# Side-chain swaps in a nanobody against Skp

The target was the bacterial molecular chaperone Skp.

Target sequence: MLAAAAWLLLLGWTAPGWTAQSVHIGVVDVQQVLNQSQRGKTIKQKLDQEMALRQKDLDARQQEVVKLQAELEKQAPVLSEQAKREKFEVIQRKGRDVRRMAEDANRDLDKRVGEAEMEVTREIFSVIQEYGKDQGYTIILTLERRTVAYNAAAVDITAEIIKRYDSKQK

Starting nanobody, numbered sequentially along the chain: DVQLVESGGGLVQPGGSLRLSCVASGFLFEYYIMGWVRQAPGKGLEWVSEILPLGGISYADSVKGRFAISRDNAKNTLYLQMNRLKPEDTAVYYCARGEVSRRGFDYAGQGTQVTVSS

Co-folded model of the target and the binder:
Amino acid sequence: MLAAAAWLLLLGWTAPGWTAQSVHIGVVDVQQVLNQSQRGKTIKQKLDQEMALRQKDLDARQQEVVKLQAELEKQAPVLSEQAKREKFEVIQRKGRDVRRMAEDANRDLDKRVGEAEMEVTREIFSVIQEYGKDQGYTIILTLERRTVAYNAAAVDITAEIIKRYDSKQK
Amino acid sequence: DVQLVESGGGLVQPGGSLRLSCVASGFLFEYYIMGWVRQAPGKGLEWVSEILPLGGISYADSVKGRFAISRDNAKNTLYLQMNRLKPEDTAVYYCARGEVSRRGFDYAGQGTQVTVSS
């Protein structure tokens, strides 16, 4: 009777229903993954190179317009009215062309940046989903658009996502 | 997260100068339109200036010839040089970000106070 009672008291310590399913939450700064990943750095480098080439061309064409303006200013006292009008018209046409080229370049750049961000963001979300499944996460939240008001550093898995994303480059 | 932090405001006498700075983070700064908007006491927001990624600078008529916008992409910093300040320039100045393909700005900072009075 006493020995059986002692065994029953020990078994009471493992009561079912007190064991809660653990919740495993992660938080990711997607913008930080974009900015600090090799993929993100490579895309930025490519966009920077394209932007630099376009800027060089725009600068050269603008300098031509400035040079023609300065030349006309120097020559104006000795030019006929017809010659002045002809030179002014050429300068105006070249100036309009440079403006049109700048507008087109900015529009193209905006499109390229938007496409690149969309593509990389899609890739990052795929990595987050794979990582969450592999590591047994219940939910992974992104730090954007005020979706997370607070998180402890311990649930921030941004560095692990960057590492995983970089390992998939090839 | 997109962050824009303005600084450089203060009290200045009419005819004086100030240089506002805005440090940006959380996005690829060099590829966005950047600009300044202001809000005078008891008034709505007024667009002041903007600068495009590839050339293109624009000013409100009220500040042309007195204000100069610039950007330093290496430092992720936007500037507004304000010269020949008038009492009418008294406002909170906000740094703002926009996309070339969309009208208007989509993010703004907390602002920096500029007060022009004797």

All structures and binding outcomes here were computed, and none was tested by experiment.

## Mutant 1: I33R + E99H

The binder's Ile33 made no lasting contact with Skp, while its Glu99 sat near the like-charged target Asp110. Computed binding went up, and this mutant became the running best.

Arg33 also stayed clear of the target, and His99 only grazed Asp110. Relief of charge repulsion was the likeliest reason, although neither swap was tried alone.

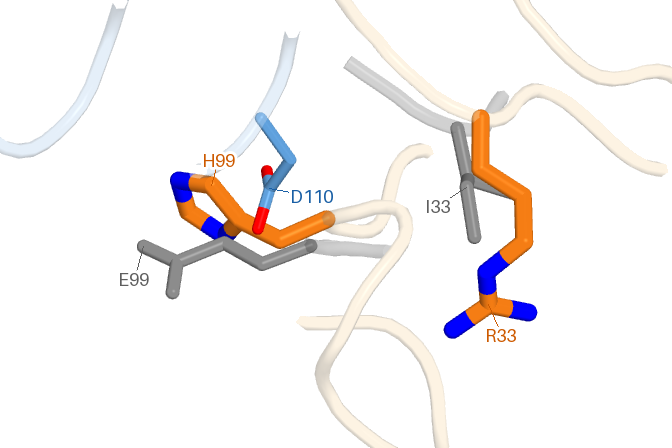
E99H and I33R with target Asp110, showing old side chains in gray, new ones in orange and target residues in blue. In every panel, a dashed line is a polar contact in that particular model; a bond that most other predictions lack is treated as absent in the text.

## Mutant 2: E30V + S101N

Binder Glu30 formed a salt bridge with Skp's Lys44, touched its Met51 and lay near its acidic Asp48. Binder Ser101 hydrogen-bonded to target Asp110 through both backbone and side chain. The pair was predicted to bind worse than the running best.

Val30 kept only Met51, and Asn101 still bonded to Asp110 but without the backbone link. Either polar loss could have been responsible.

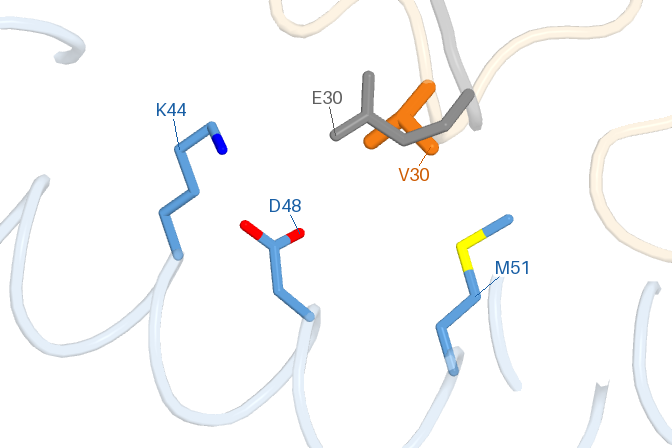
E30V with target Lys44, Asp48 and Met51.

## Mutant 3: E30I + L52G

Binder Glu30, the partner of Skp's Lys44, was swapped along with Leu52, which rested against target Asn106. Computed binding went down sharply.

No reliable placement of the nanobody emerged, so contacts could not explain the drop or assign it to either swap.

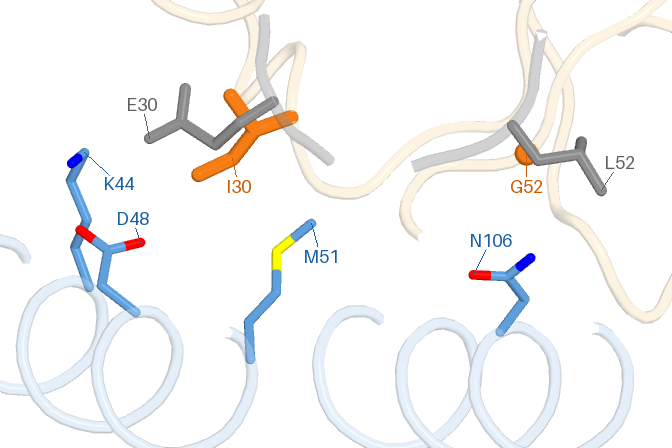
E30I and L52G with target Lys44, Asp48, Met51 and Asn106.

## Mutant 4: H99R

Binder His99 made only glancing contact with target Asp110. With arginine there, the nanobody was predicted to bind better, and the swap joined the running best.

Arg99 formed a salt bridge with Asp110 and hydrogen-bonded to its backbone. A long, positively charged side chain probably suited this acidic spot better than the shorter, mostly neutral histidine.

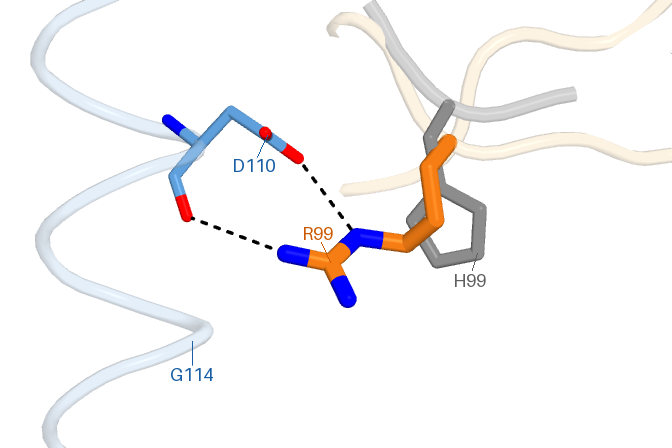
H99R with target Asp110 and Gly114.

## Mutant 5: F27L + S58E + V100N

On the binder, Phe27 brushed target Asn35, Ser58 had no stable partner, and Val100 lay against target Asn106 and Asp110. Computed binding went up, and all three swaps were carried forward.

The nanobody shifted, settling Leu27 among Skp's Val30, Gln31, Leu34, Glu117 and Thr121. Asn100 hydrogen-bonded to Asp110, while Glu58 remained uninvolved. The backbones of binder Ala24 and Gly26 gained bonds to target Gln31, and binder Glu30 moved away from target Asp48. Leucine plausibly fitted where a rigid ring could not, but this mutant did not separate the contributions.

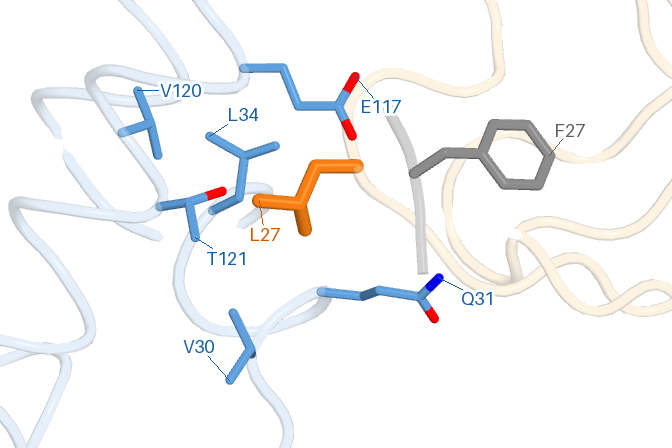
F27L with target Val30, Gln31, Leu34, Glu117, Val120 and Thr121, the old binder overlaid on the new pose.

## Mutant 6: L27F + R99E + N100S

In the running best, Leu27 occupied the patch around target Leu34, Arg99 now only skimmed target Asp110, and Asn100 bonded to that aspartate. This mutant was predicted to bind far worse.

Phe27 traded the packing for a backbone bond to target Gln31, and Glu99 put negative charge back beside Asp110. Ser100 preserved the asparagine's contacts, so lost packing and renewed repulsion were the likelier causes.

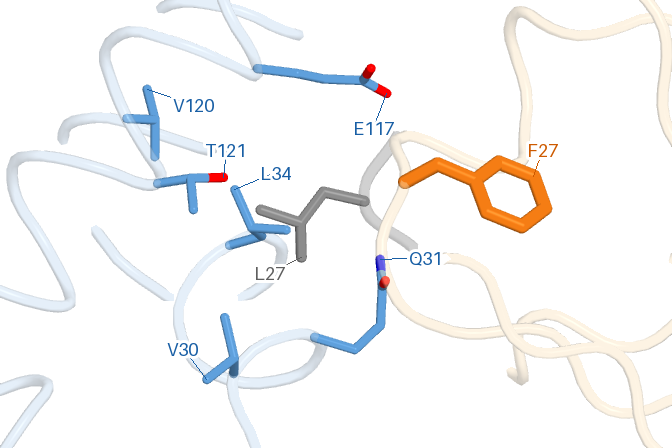
L27F with target Val30, Gln31, Leu34, Glu117, Val120 and Thr121.

## Mutant 7: L28V

Binder Leu28 nestled among Skp's Leu34, Lys44, Val113, Ala116 and Glu117. Shortening it sent computed binding down.

Val28 made only faint contact with target Asn35 and Lys44. The nanobody moved, and its Leu27 left target Val30 and Gln31, suggesting that Leu28's reach helped seat the surrounding loop.

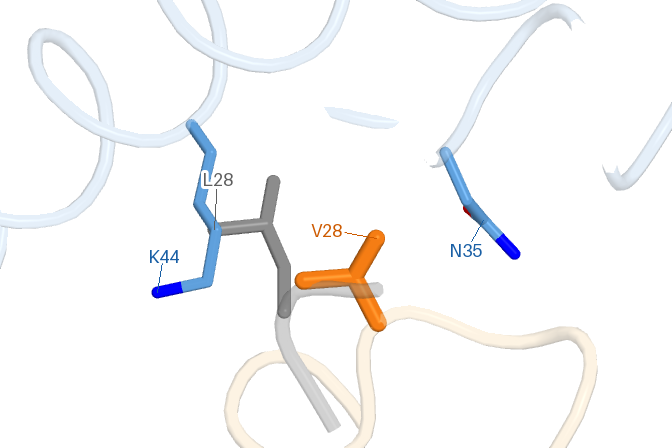
L28V with target Asn35 and Lys44, the old binder overlaid on the new pose.

## Mutant 8: G26Y + Y31V + L54K

Binder Gly26 bonded through its backbone to target Gln31. Binder Tyr31 lay against Skp's Lys44, Leu47, Asp48, Met51 and Val113, and binder Leu54 against its Met51, Gln55, Ala105 and Leu109. Computed binding fell a long way.

Tyr26 found new partners in target Val30, Phe125 and Glu144, but Val31 kept only Val113, and Lys54 hardly reached Met51. The lost packing probably outweighed the gains, though no single swap could be blamed.

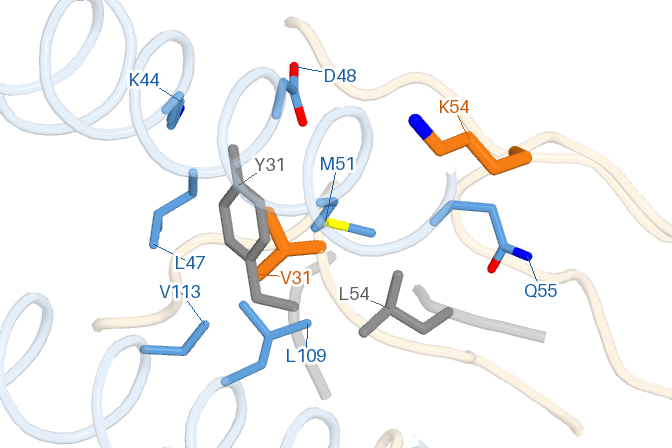
Y31V and L54K with target Lys44, Leu47, Asp48, Met51, Gln55, Leu109 and Val113.

## Mutant 9: L28I + G55V

Binder Leu28 sat against target Leu34, Val113 and their neighbors, and binder Gly55 made a backbone bond to target Gln55. The prediction was for much worse binding.

Val55 retained that bond, whereas Ile28 merely brushed target Asn35. Isoleucine branches near the backbone, as valine does, so shape may have mattered more than hydrophobicity at 28. A cost from replacing the flexible glycine also remained possible.

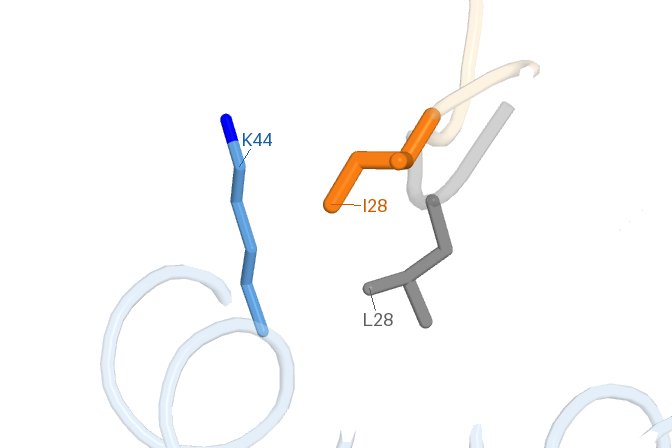
L28I with target Lys44, the old binder overlaid on the new pose.

## Mutant 10: G26L

Binder Gly26 engaged Skp through its backbone bond to Gln31. Computed binding stayed about level, and the running best kept its glycine.

Leu26 only lightly touched Gln31, which suggested that this bond was dispensable on its own.

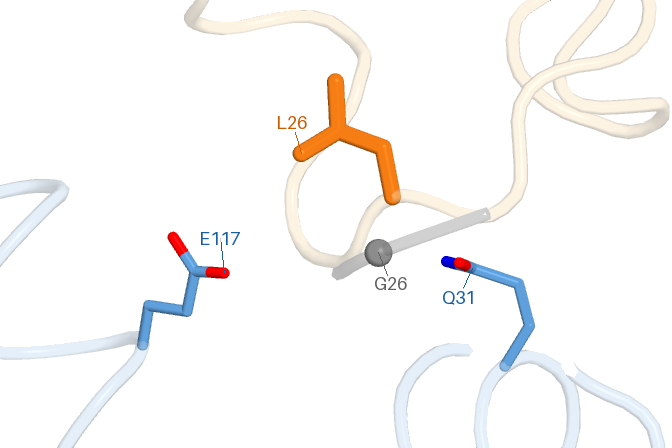
G26L with target Gln31 and Glu117.

## Mutant 11: Y31S

Besides its broad packing, binder Tyr31 hydrogen-bonded to target Asp48 and to the backbone of target Lys44. The serine version was predicted to bind worse.

The nanobody repositioned, leaving Ser31 against target Leu109 alone. Serine has a hydroxyl too, but presumably lacked the reach and surface that the aromatic ring provided.

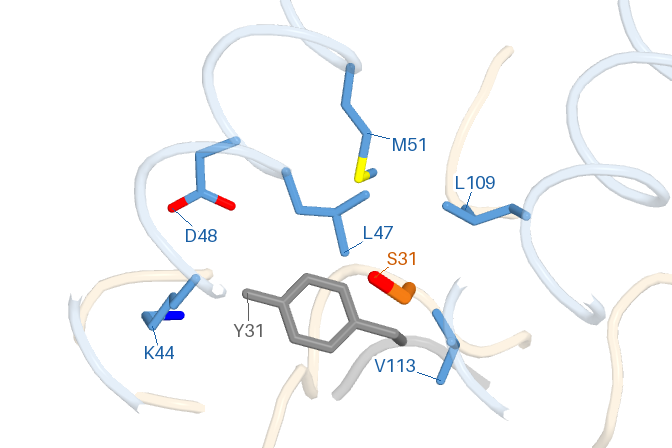
Y31S with target Lys44, Leu47, Asp48, Met51, Leu109 and Val113.

## Mutant 12: L28V + S101G

Binder Leu28 filled the space by target Leu34 and Val113, while binder Ser101 touched Skp's Asn106 and Arg107 and bonded to its Asp110. With both trimmed, computed binding went down.

In the altered pose, Val28 scarcely met target Asn35 and Gly101 had no lasting contact. L28V had already lowered computed binding alone, so the glycine's share was uncertain.

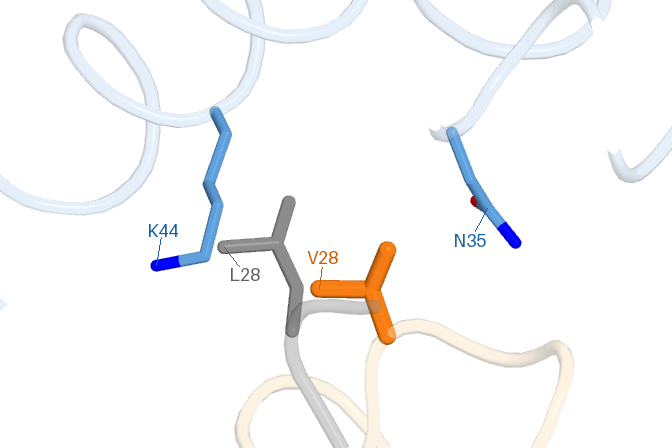
L28V with target Asn35 and Lys44, the old binder overlaid on the new pose.

## Mutant 13: L27F + N100V

These swaps restored the starting residues at binder Leu27, which lay against the target's Leu34 patch, and Asn100, which bonded to target Asp110. The reversion was predicted to bind worse.

The pose changed, Phe27 again just grazed target Asn35, and Val100 kept the backbone bond to Asp110 but not the side-chain one. Because binder Glu58 stayed, this pointed to Leu27, Asn100 or both as a source of the gain in mutant 5.

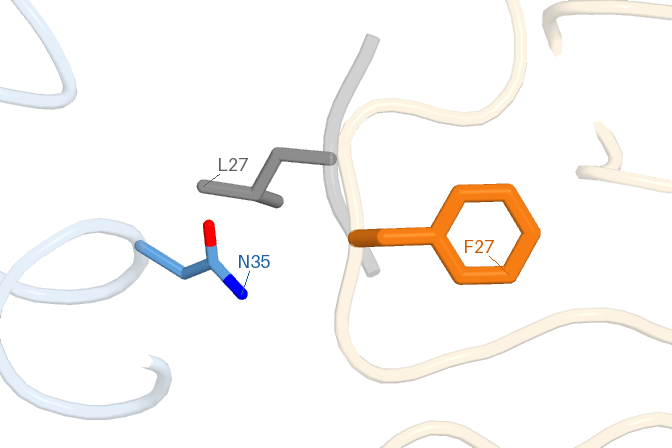
L27F with target Asn35, the old binder overlaid on the new pose.

## Mutant 14: Y31L + L54I + N100G

Binder Tyr31 bonded to target Lys44 and Asp48, Leu54 leaned on the surface around target Met51, and Asn100 bonded to target Asp110. Computed binding dropped steeply.

Leu31 still touched Skp's Leu47, Met51 and Val113 but made no hydrogen bonds. Ile54 packed much as leucine had, and Gly100 nearly lost contact. The missing polar bonds were a plausible cause, along with looser packing by binder Leu27.

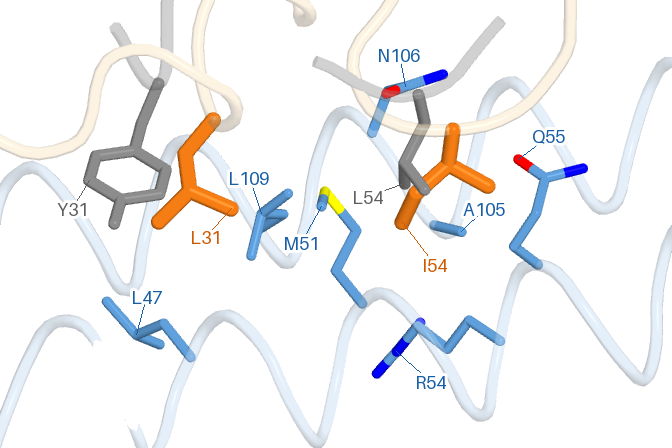
L54I and Y31L with target Leu47, Met51, Arg54, Gln55, Ala105, Asn106 and Leu109.

## Mutant 15: E30Q + P53V + L54T

Binder Glu30 held its salt bridge to target Lys44, while binder Pro53 and Leu54 both touched target Met51 and Leu109. Computed binding was essentially unchanged, and the running best stood.

Gln30 only skimmed target Lys44 and Asp48, Val53 kept Met51, and Thr54 had no stable partner. Binder Tyr32 gained packing against target Glu117, but the contacts did not really explain why the losses cost so little.

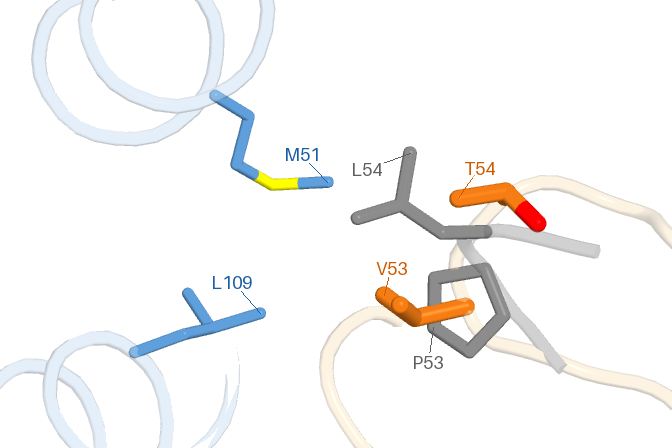
L54T and P53V with target Met51 and Leu109, the old binder overlaid on the new pose.

## The final design and what Skp wants

Mutant 5 was the best overall, carrying F27L + I33R + S58E + E99R + V100N relative to the start. It was predicted to bind far better than the starting nanobody, with moderate confidence in the modelled interface.

Final sequence: DVQLVESGGGLVQPGGSLRLSCVASGLLFEYYRMGWVRQAPGKGLEWVSEILPLGGIEYADSVKGRFAISRDNAKNTLYLQMNRLKPEDTAVYYCARGRNSRRGFDYAGQGTQVTVSS

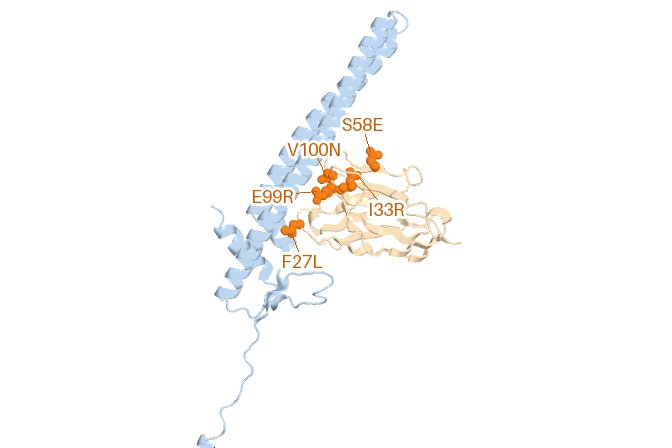
The final complex, with Skp in pale blue, the nanobody in pale orange and side chains that differ from the start as orange spheres.

The predictions favored leucines at binder positions 27 and 28, against the helical surface around Skp's Leu34 and Glu117, and a tyrosine at 31 that could both pack and hydrogen-bond. Around target Asp110, they favored arginine at 99 and small hydrogen-bonding side chains, Asn100 and Ser101, although those two positions were never varied alone.

They argued against phenylalanine at 27, valine or isoleucine at 28, smaller residues at 31 and an acid at 99. Binder positions 26, 30, 53 and 54 tolerated some swaps, while Arg33 and Glu58 were carried along without evidence of a benefit of their own.